Residue replacements in a minibinder against a bacterial EndoU nuclease domain

The target is an EndoU nuclease domain-containing protein from Chitinophagaceae bacteria, and the sequence used may represent just one domain of it.

Target sequence: MTYSEQEFIKLLFLLSDTQQWLTQMSHDLFAQLPNSSRLKQKSYYLSITAFAHIIERHYYRIERHPGTGKFAIPIHDIIQHIKEAKEETTQPVHGTLNHYRTKDTGTIIGHERNGTPTSFITVITCPAGNIITAFPGIP

The binder is a 90-residue miniprotein with three helices.

Starting design: MEFSDEESRKFARIIYSIAKNSIPELERIFRKFFKKFMKNNKSFEEKIELAKDLLDSFDELIDAVLSGDFEELMEAFEKFEELKKEFEEL

A model of the two together, with the target as the first chain:
């Protein structure tokens, strides 16, 4: 028994929304604790929220956002390229507190928004260093 | 192009793995909360118990991803939503 494409999209957003609610609820409870100014955070990890965003907007089999750059490789390889970009030098995203890093993967992995084939992957991280999204190309 | 059965199971495994990464983090938060408020605060006992039930329900929802059965997944989600409603009423 397997999920349809439509069911995969629904379950991705269902899981993302549920995790976000739990995270917010956890922060609300934690803020009531003395000496609870922050949780220890993992950095540079791919949350289900970030993964859902990447798949919905940047995966070539998903047509929900036709005006974006698209990865055209298996999902497993997308995740591996994201992981391998971890050590690249970061730069600020103009007008935000976020950062980006870009890595040449050495092979064509998709196309940019304008249709140009690209071997580059860009990963966007928040100030805490957690992955927000990733896309093929350079910023 | 439609997913093959193999691709579909692999994708579900990926989703499972990514979602499961949040469980240890949430457990650590709840353990700290429990320890800090256990001694003298009866009003938090119900919230703590429901928070534990919510985390368990989310863990079960993530487990249901591996079934490949969307109806089973939705049953687990409805269970979570019932607990969420109960928590929000406290």
């Amino acid at each position: 028994m397997t999920y349809s494409e439509q069911e995969f999209i629904k379950l991705l957003f269902l899981l993302s929304d549920t995790q976000q609610w739990l995270t917010q609820m956890s922060h609300d409870l934690f803020a009531q604790l003395p000496n609870s100014s922050r949780l220890k955070q993992k950095s540079y990890y791919l949350s289900i929220t970030a993964f859902a965003h990447i798949i919905e907007r940047h995966y070539y089999r998903i047509e929900r956002h036709p005006g974006t750059g698209k990865f055209a490789i298996p999902i497993h390889d997308i995740i591996q390229h994201i992981k391998e970009a971890k050590e690249e030098t970061t730069q600020p995203v103009h007008g935000t507190l976020n950062h980006y890093r870009t890595k040449d993967t050495g092979t064509i992995i998709g196309h940019e928004r304008n249709g140009t084939p690209t071997s580059f992957i860009t990963v966007i991280t928040c100030p805490a260093g957690n992955i927000i999204t990733a896309f093929p190309g350079i910023p | 192009m439609e997913f093959s059965d193999e691709e579909s199971r692999k994708f579900a495994r990926i989703i499972y793995s990514i979602a499961k990464n949040s469980i240890p983090e949430l457990e650590r938060i709840f353990r700290k909360f429990f320890k800090k408020f256990m001694k003298n605060n009866k009003s938090f006992e119900e919230k703590i118990e429901l928070a534990k039930d919510l985390l368990d329900s989310f863990d079960e929802l993530i487990d249901a991803v591996l079934s490949g059965d969307f109806e089973e997944l939705m049953e687990a989600f409805e269970k979570f939503e019932e607990l969420k409603k109960e928590f929000e009423e406290l």

The site runs from the target's N-terminal residues, Met1 to Tyr3, along a largely nonpolar helical stretch that includes Phe8, Leu14, Leu15, Trp21 and Leu29. Beside this lie the target's Ile48, Phe51 and Ile75 and a loop bearing Arg61. Every structure and outcome described here is computed, and none rests on a binding measurement. Each candidate makes one replacement in the binder and is compared with the best design so far, initially the starting design.

1. Phe33Ile changes a residue in the binder's first helix whose ring rests against the target's Leu29 and Leu33. The candidate ranks better and becomes the best design so far. Isoleucine keeps both partners and adds the target's Phe30, while the binder's Phe44 now reaches the same leucines, although binder Phe37 and Glu88 each give up a contact. A smaller, branched side chain probably lets this nonpolar patch fit together more closely.

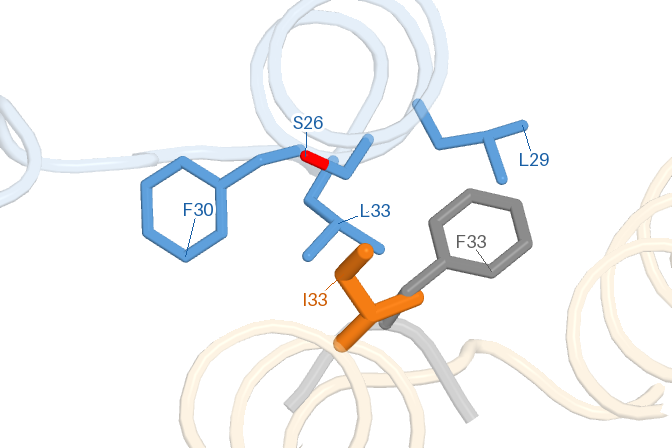
Phe33Ile beside the target's Leu29, Phe30 and Leu33, with the old side chain in gray, the new one in orange and target residues in blue. In every panel, a dashed line is a polar contact in that particular model; the text goes by what most predictions agree on, which may be fewer bonds.

2. Gly68Leu adds a side chain in the loop between the binder's second and third helices, where glycine forms a backbone-to-backbone hydrogen bond with the target's Thr2. The result ranks far worse. The binder adopts a different pose, with the leucine against the target's His76 and Ile79. Glycine may permit a backbone shape, or a closeness to the target's N-terminus, that leucine cannot.

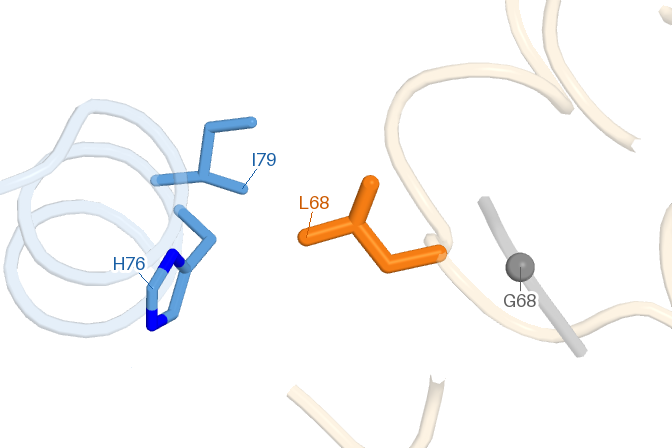
Gly68Leu with the target's His76 and Ile79, the old binder laid onto the new pose.

3. In the first helix, Ile29Ser replaces a side chain lying against the target's Ser26 and Leu39. This design ranks far worse. Serine only grazes Leu39, and although the binder's Ile33 picks up Ser26, a small polar group seems unable to supply the nonpolar surface that isoleucine buries here.

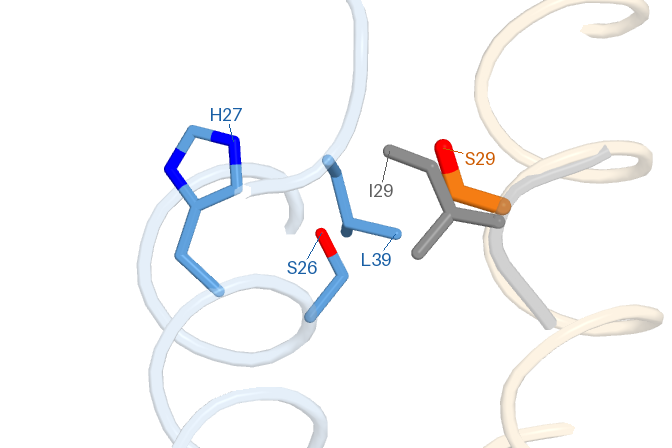
Ile29Ser near the target's Ser26, His27 and Leu39.

4. Gly68Asp puts an acid in place of the loop glycine that bonds to the backbone of the target's Thr2. The candidate ranks worse. Aspartate instead contacts the target's Met1 and hydrogen-bonds to its backbone, while the binder's Phe3, Ser8 and Phe11 each lose an aromatic partner. As with leucine, adding a side chain appears to disturb how this loop meets the target.

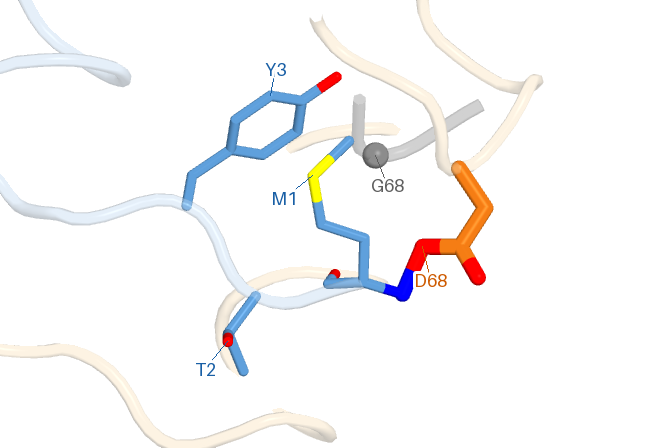
Gly68Asp alongside the target's Met1, Thr2 and Tyr3.

5. Near the binder's N-terminus, Phe3Glu exchanges a ring that sits against the target's Phe8, Tyr59 and Arg61 for a carboxylate. It ranks far worse. Glutamate finds no lasting partner, the pose shifts, and the salt bridge from binder Glu7 to target Arg61 disappears. The ring probably anchors this end of the binder, a role that a charge complementary to the arginine does not fill.

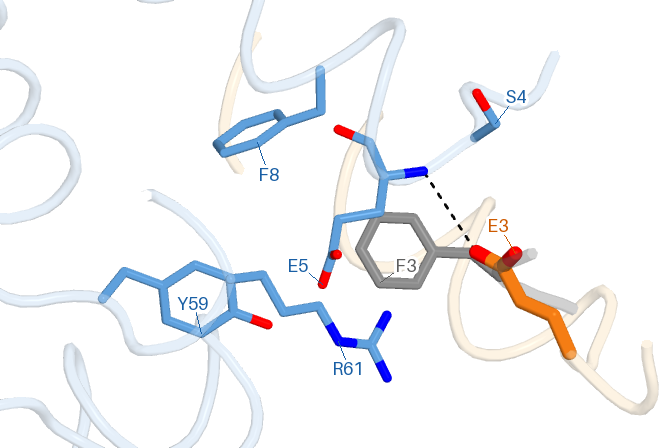
Phe3Glu with the target's Phe8, Tyr59 and Arg61.

6. Asp69Glu lengthens the acidic residue next to the binder's loop glycine, where aspartate touches the target's Met1. Despite the unchanged charge, the design ranks far worse. Glutamate merely brushes the target's Met1 and Tyr3, and the binder's Ala12 and Leu61 lose their contacts with target Tyr3 and Leu14. The shorter acid may be needed to hold the loop in shape.

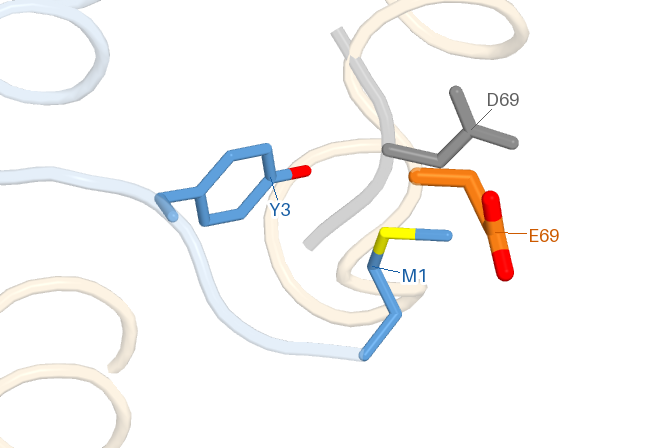
Asp69Glu near the target's Met1 and Tyr3.

7. Leu66Gln makes the end of the binder's second helix more polar, at a residue with only a glancing contact to the target's Tyr3. The ranking is about the same, and the replacement is not kept. Glutamine is equally distant from Tyr3, which suggests that this side chain contributes little to the interface.

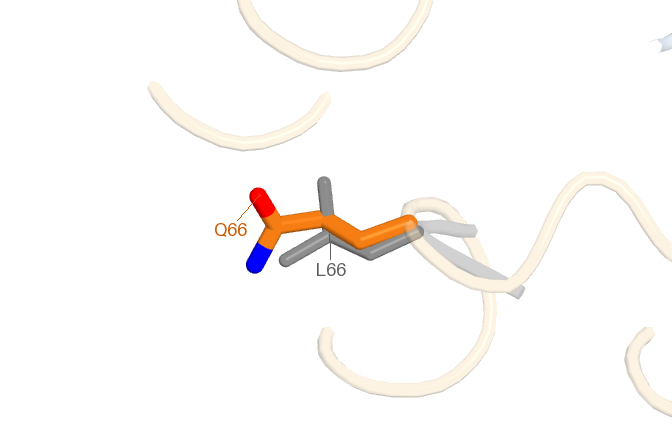
Leu66Gln, with no target residue close enough to be drawn.

8. Lys36Met removes a charge from the end of the first helix, where lysine lies against the target's Leu33. The candidate ranks far worse. Methionine makes no steady contact, and the binder's Ser22, Ile29 and Phe44 lose the target's Gln19, Ser26 and Leu29, respectively. Lysine may suit this edge by offering its carbon chain to Leu33 and its charge to solvent, though the contacts do not fully explain so large a drop.

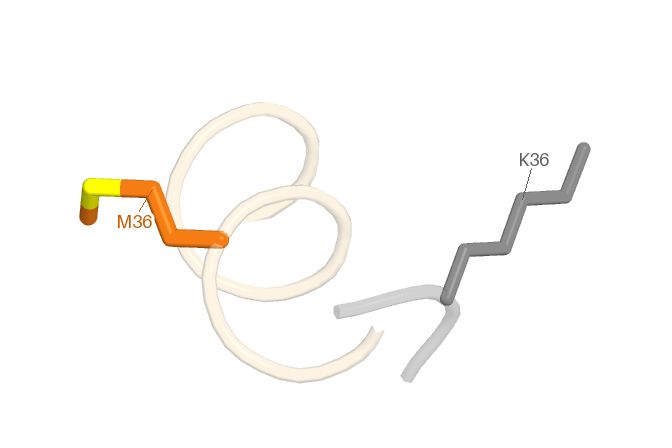
Lys36Met, with the old binder laid onto the new pose and no target residue near enough to draw.

9. At the start of the binder's third helix, Phe70Pro replaces a ring that meets the target's Tyr3, Glu7 and Lys10. This one ranks worse. Proline reaches only the target's Met1, and the binder's N-terminus forms new backbone hydrogen bonds with target Tyr3 and Glu5. These apparently fail to compensate for the lost aromatic surface or the constraint proline puts on the backbone.

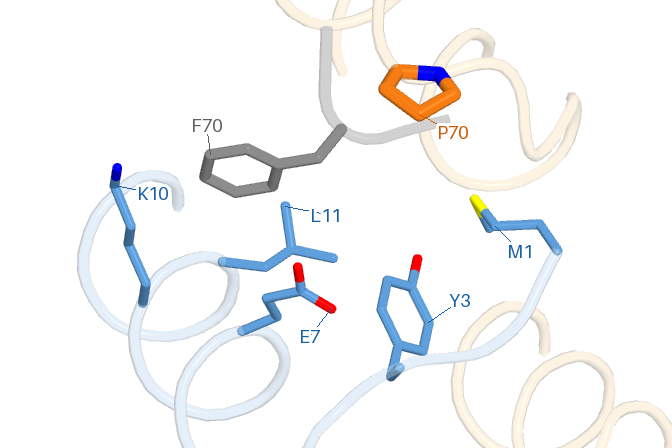
Phe70Pro among the target's Met1, Tyr3, Glu7 and Lys10.

10. Leu61Lys introduces a charge in the second helix, where leucine nestles against the target's Leu14 and Leu15. The design ranks far worse. Lysine holds no stable contact with the target, although the binder's Phe58 and Phe77 now reach Leu15. The likely cause is the cost of placing a charged group on a nonpolar surface.

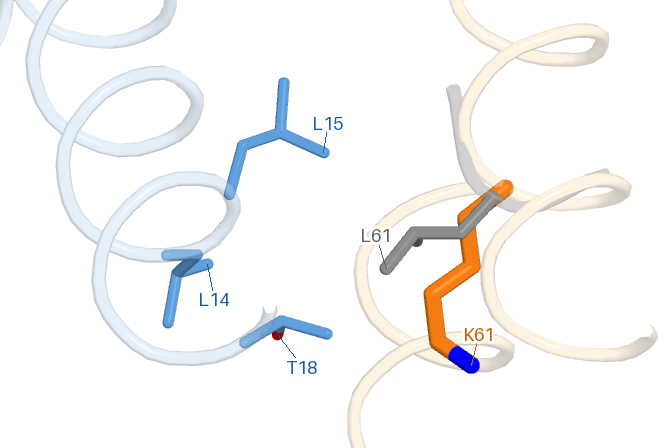
Leu61Lys facing the target's Leu14, Leu15 and Thr18.

11. Ile15Tyr enlarges a first-helix residue enclosed by the target's Phe8, Leu11 and Leu12. It ranks far worse. The complex can no longer be modelled with confidence, so no new contacts can be assigned. A long ring with a polar tip is plausibly too much for a space that isoleucine already fills.

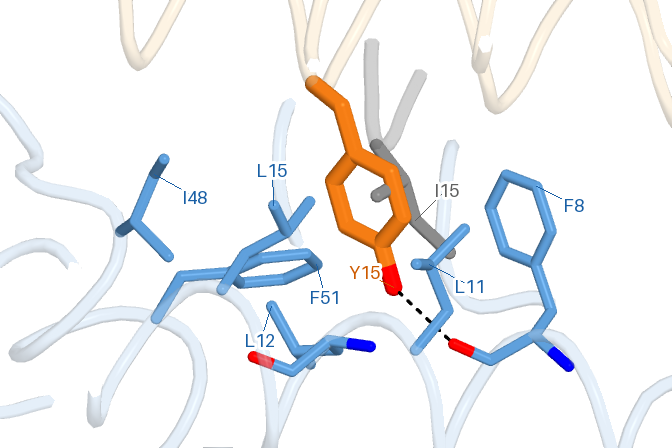
Ile15Tyr with the target's Phe8, Leu11, Leu12 and Leu15.

12. Phe37Met alters the loop after the binder's first helix, where the ring now only skims the target's Leu33. The outcome is a far worse ranking. Methionine reaches the target's Leu29, but the binder's Phe44 loses that residue, and binder Ile29 and Lys32 lose target Ser26 and Phe30. The phenylalanine may matter mainly by supporting its neighbors in the binder.

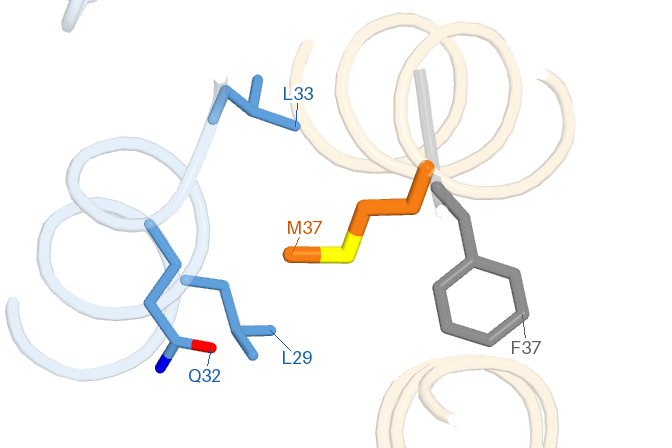
Phe37Met beside the target's Leu29, Gln32 and Leu33.

13. Ile18Met substitutes a longer, unbranched chain in the first helix, opposite the target's Ile48 and Phe51. The candidate ranks worse. Methionine keeps both and extends to the target's Leu46, but the binder's Phe11 loses target Phe51 and Ile55. The added reach may come at the expense of the fit further along the helix.

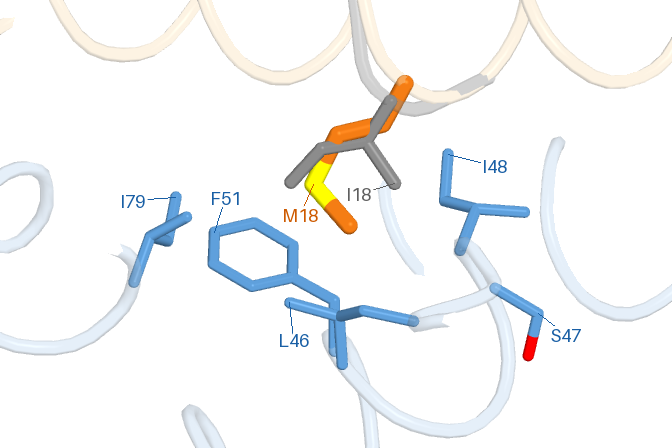
Ile18Met against the target's Leu46, Ile48 and Phe51.

14. Met1Tyr makes the binder's first residue aromatic, where methionine lies along the target's Arg61 and Glu63. This design ranks far worse. Tyrosine retains only Arg61, and the binder's Gly68 loses its backbone bond to target Thr2, while a few contacts appear along the first helix. A rigid ring may fit here less well than a flexible chain, though the contacts leave the size of the effect unexplained.

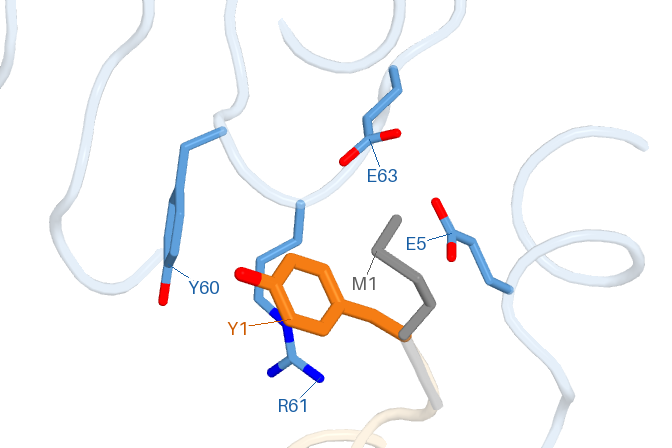
Met1Tyr near the target's Glu5, Arg61 and Glu63.

15. Asp5Lys reverses a charge at the start of the first helix, where aspartate touches the target's Thr2. The candidate ranks better and, carrying Phe33Ile as well, becomes the best design so far. Lysine touches the same threonine, and the contacts offer no explanation for the gain. A positive charge might ease repulsion in this acidic stretch of the binder, or suit the acidic residues near the target's N-terminus.

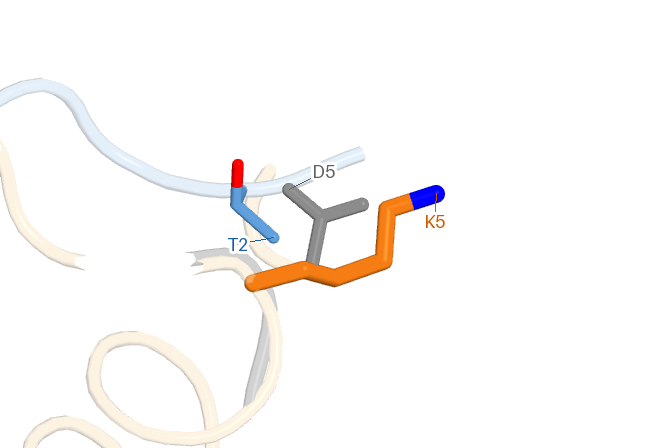
Asp5Lys next to the target's Thr2.

16. Met1His changes the binder's first residue, which now rests on the target's Arg61 and hydrogen-bonds through its backbone to target Glu5. The result ranks far worse. Histidine makes only faint contact with either, and the binder's Phe11 loses target Phe51 and Ile55. Together with the tyrosine result, this suggests that methionine's flexible chain suits the position better than a ring does.

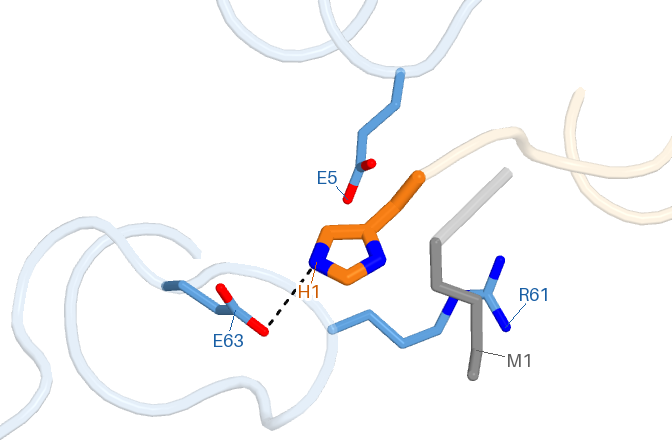
Met1His with the target's Glu5, Arg61 and Glu63.

17. Gly68Leu is now tested in the design containing Lys5, whose loop glycine makes backbone hydrogen bonds with the target's Thr2 and Tyr3. Once again it ranks far worse. The pose shifts, leucine meets the target's His76, and the binder's Glu2 and Phe3 let go of target Arg61. All the results at this position are consistent with a loop that accommodates a side chain poorly.

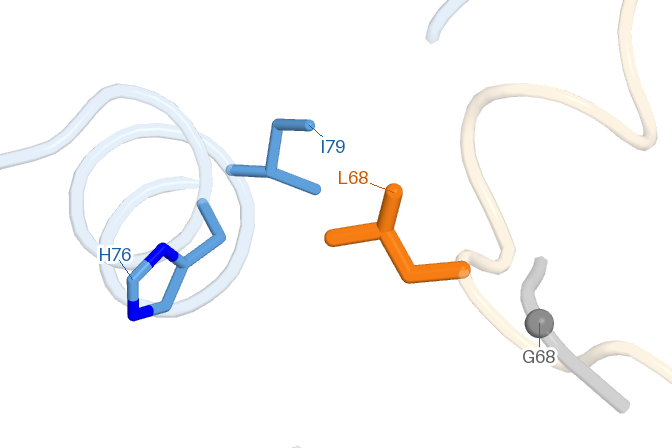
Gly68Leu with the target's His76 and Ile79, the old Lys5 binder laid onto the new pose.

18. Ile18Val trims one carbon from the first-helix residue facing the target's Ile48 and Phe51. The ranking is essentially unchanged, and isoleucine stays. Valine preserves both contacts. Given the methionine result, a compact branched shape seems to matter more here than reach.

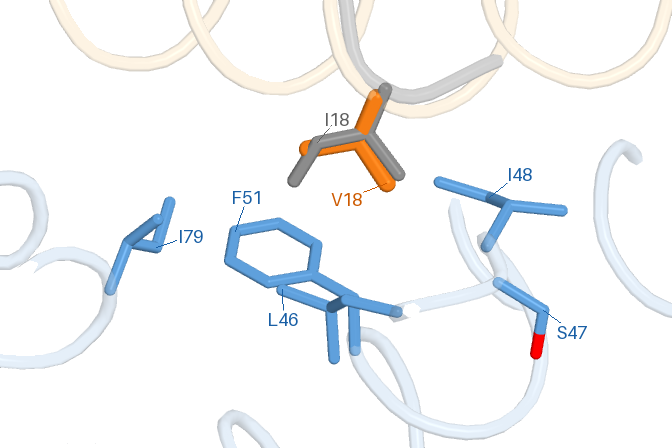
Ile18Val beside the target's Ile48 and Phe51.

19. Glu25Leu makes a first-helix position nonpolar, where glutamate lies at the limit of contact with the target's Lys42. The candidate ranks about level and is not carried forward. Leucine settles against the target's Lys42 and Tyr45, but the binder's Arg28 loses its hydrogen bond to the backbone of target Lys40. The gain and the loss may roughly cancel.

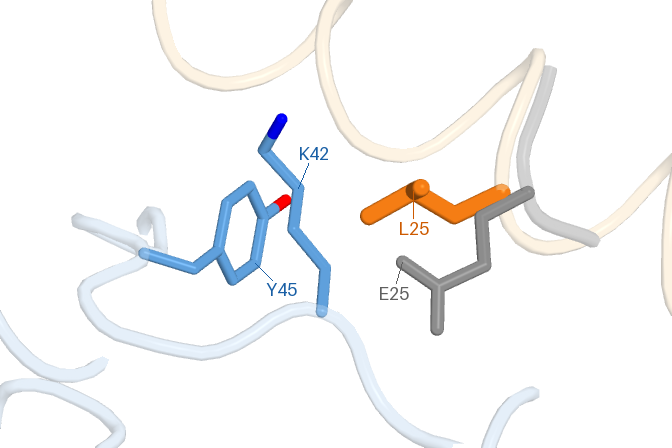
Glu25Leu with the target's Lys42 and Tyr45.

The best design overall is candidate 15, which combines Phe33Ile and Asp5Lys. It ranks better than the starting design, and its interface is predicted with confidence.

Final design: MEFSKEESRKFARIIYSIAKNSIPELERIFRKIFKKFMKNNKSFEEKIELAKDLLDSFDELIDAVLSGDFEELMEAFEKFEELKKEFEEL

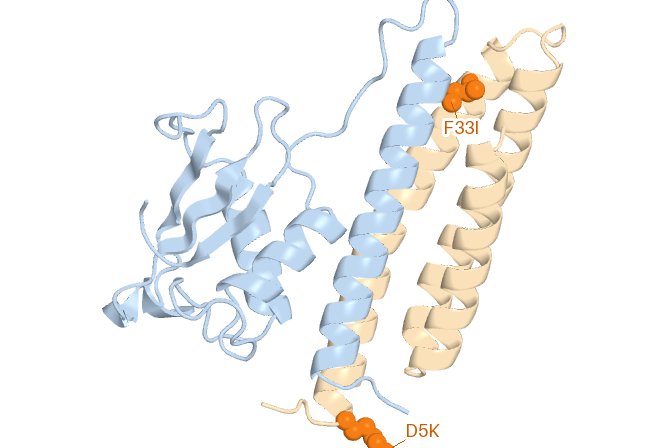
The final complex, with the target in pale blue, the binder in pale orange and the side chains that differ from the start as orange spheres.

Against this target, the predictions favor nonpolar side chains of well-matched size along the helical surface. In the binder, these are Ile15 against the target's Phe8, Leu11 and Leu12; Leu61 against Leu14 and Leu15; isoleucine or valine at 18 against Ile48 and Phe51; Ile29 against Ser26 and Leu39; and isoleucine rather than phenylalanine at 33, against Leu29, Phe30 and Leu33. The binder's Phe11, Phe58, Phe80 and Phe87 also cover much of the modelled site, but are untested.

Around the target's N-terminus and Arg61, the predictions favor a binder with aromatic rings at 3 and 70, methionine at 1, lysine over aspartate at 5, and the Gly68–Asp69 loop intact. At the other end, the binder's Lys36 and Phe37 are best retained despite their modest direct contact, whereas positions 25 and 66 tolerate the changes tried. The predictions disfavor polar or charged groups at the nonpolar anchors, added bulk at binder positions 15 and 18, a ring at 1, and a side chain at 68.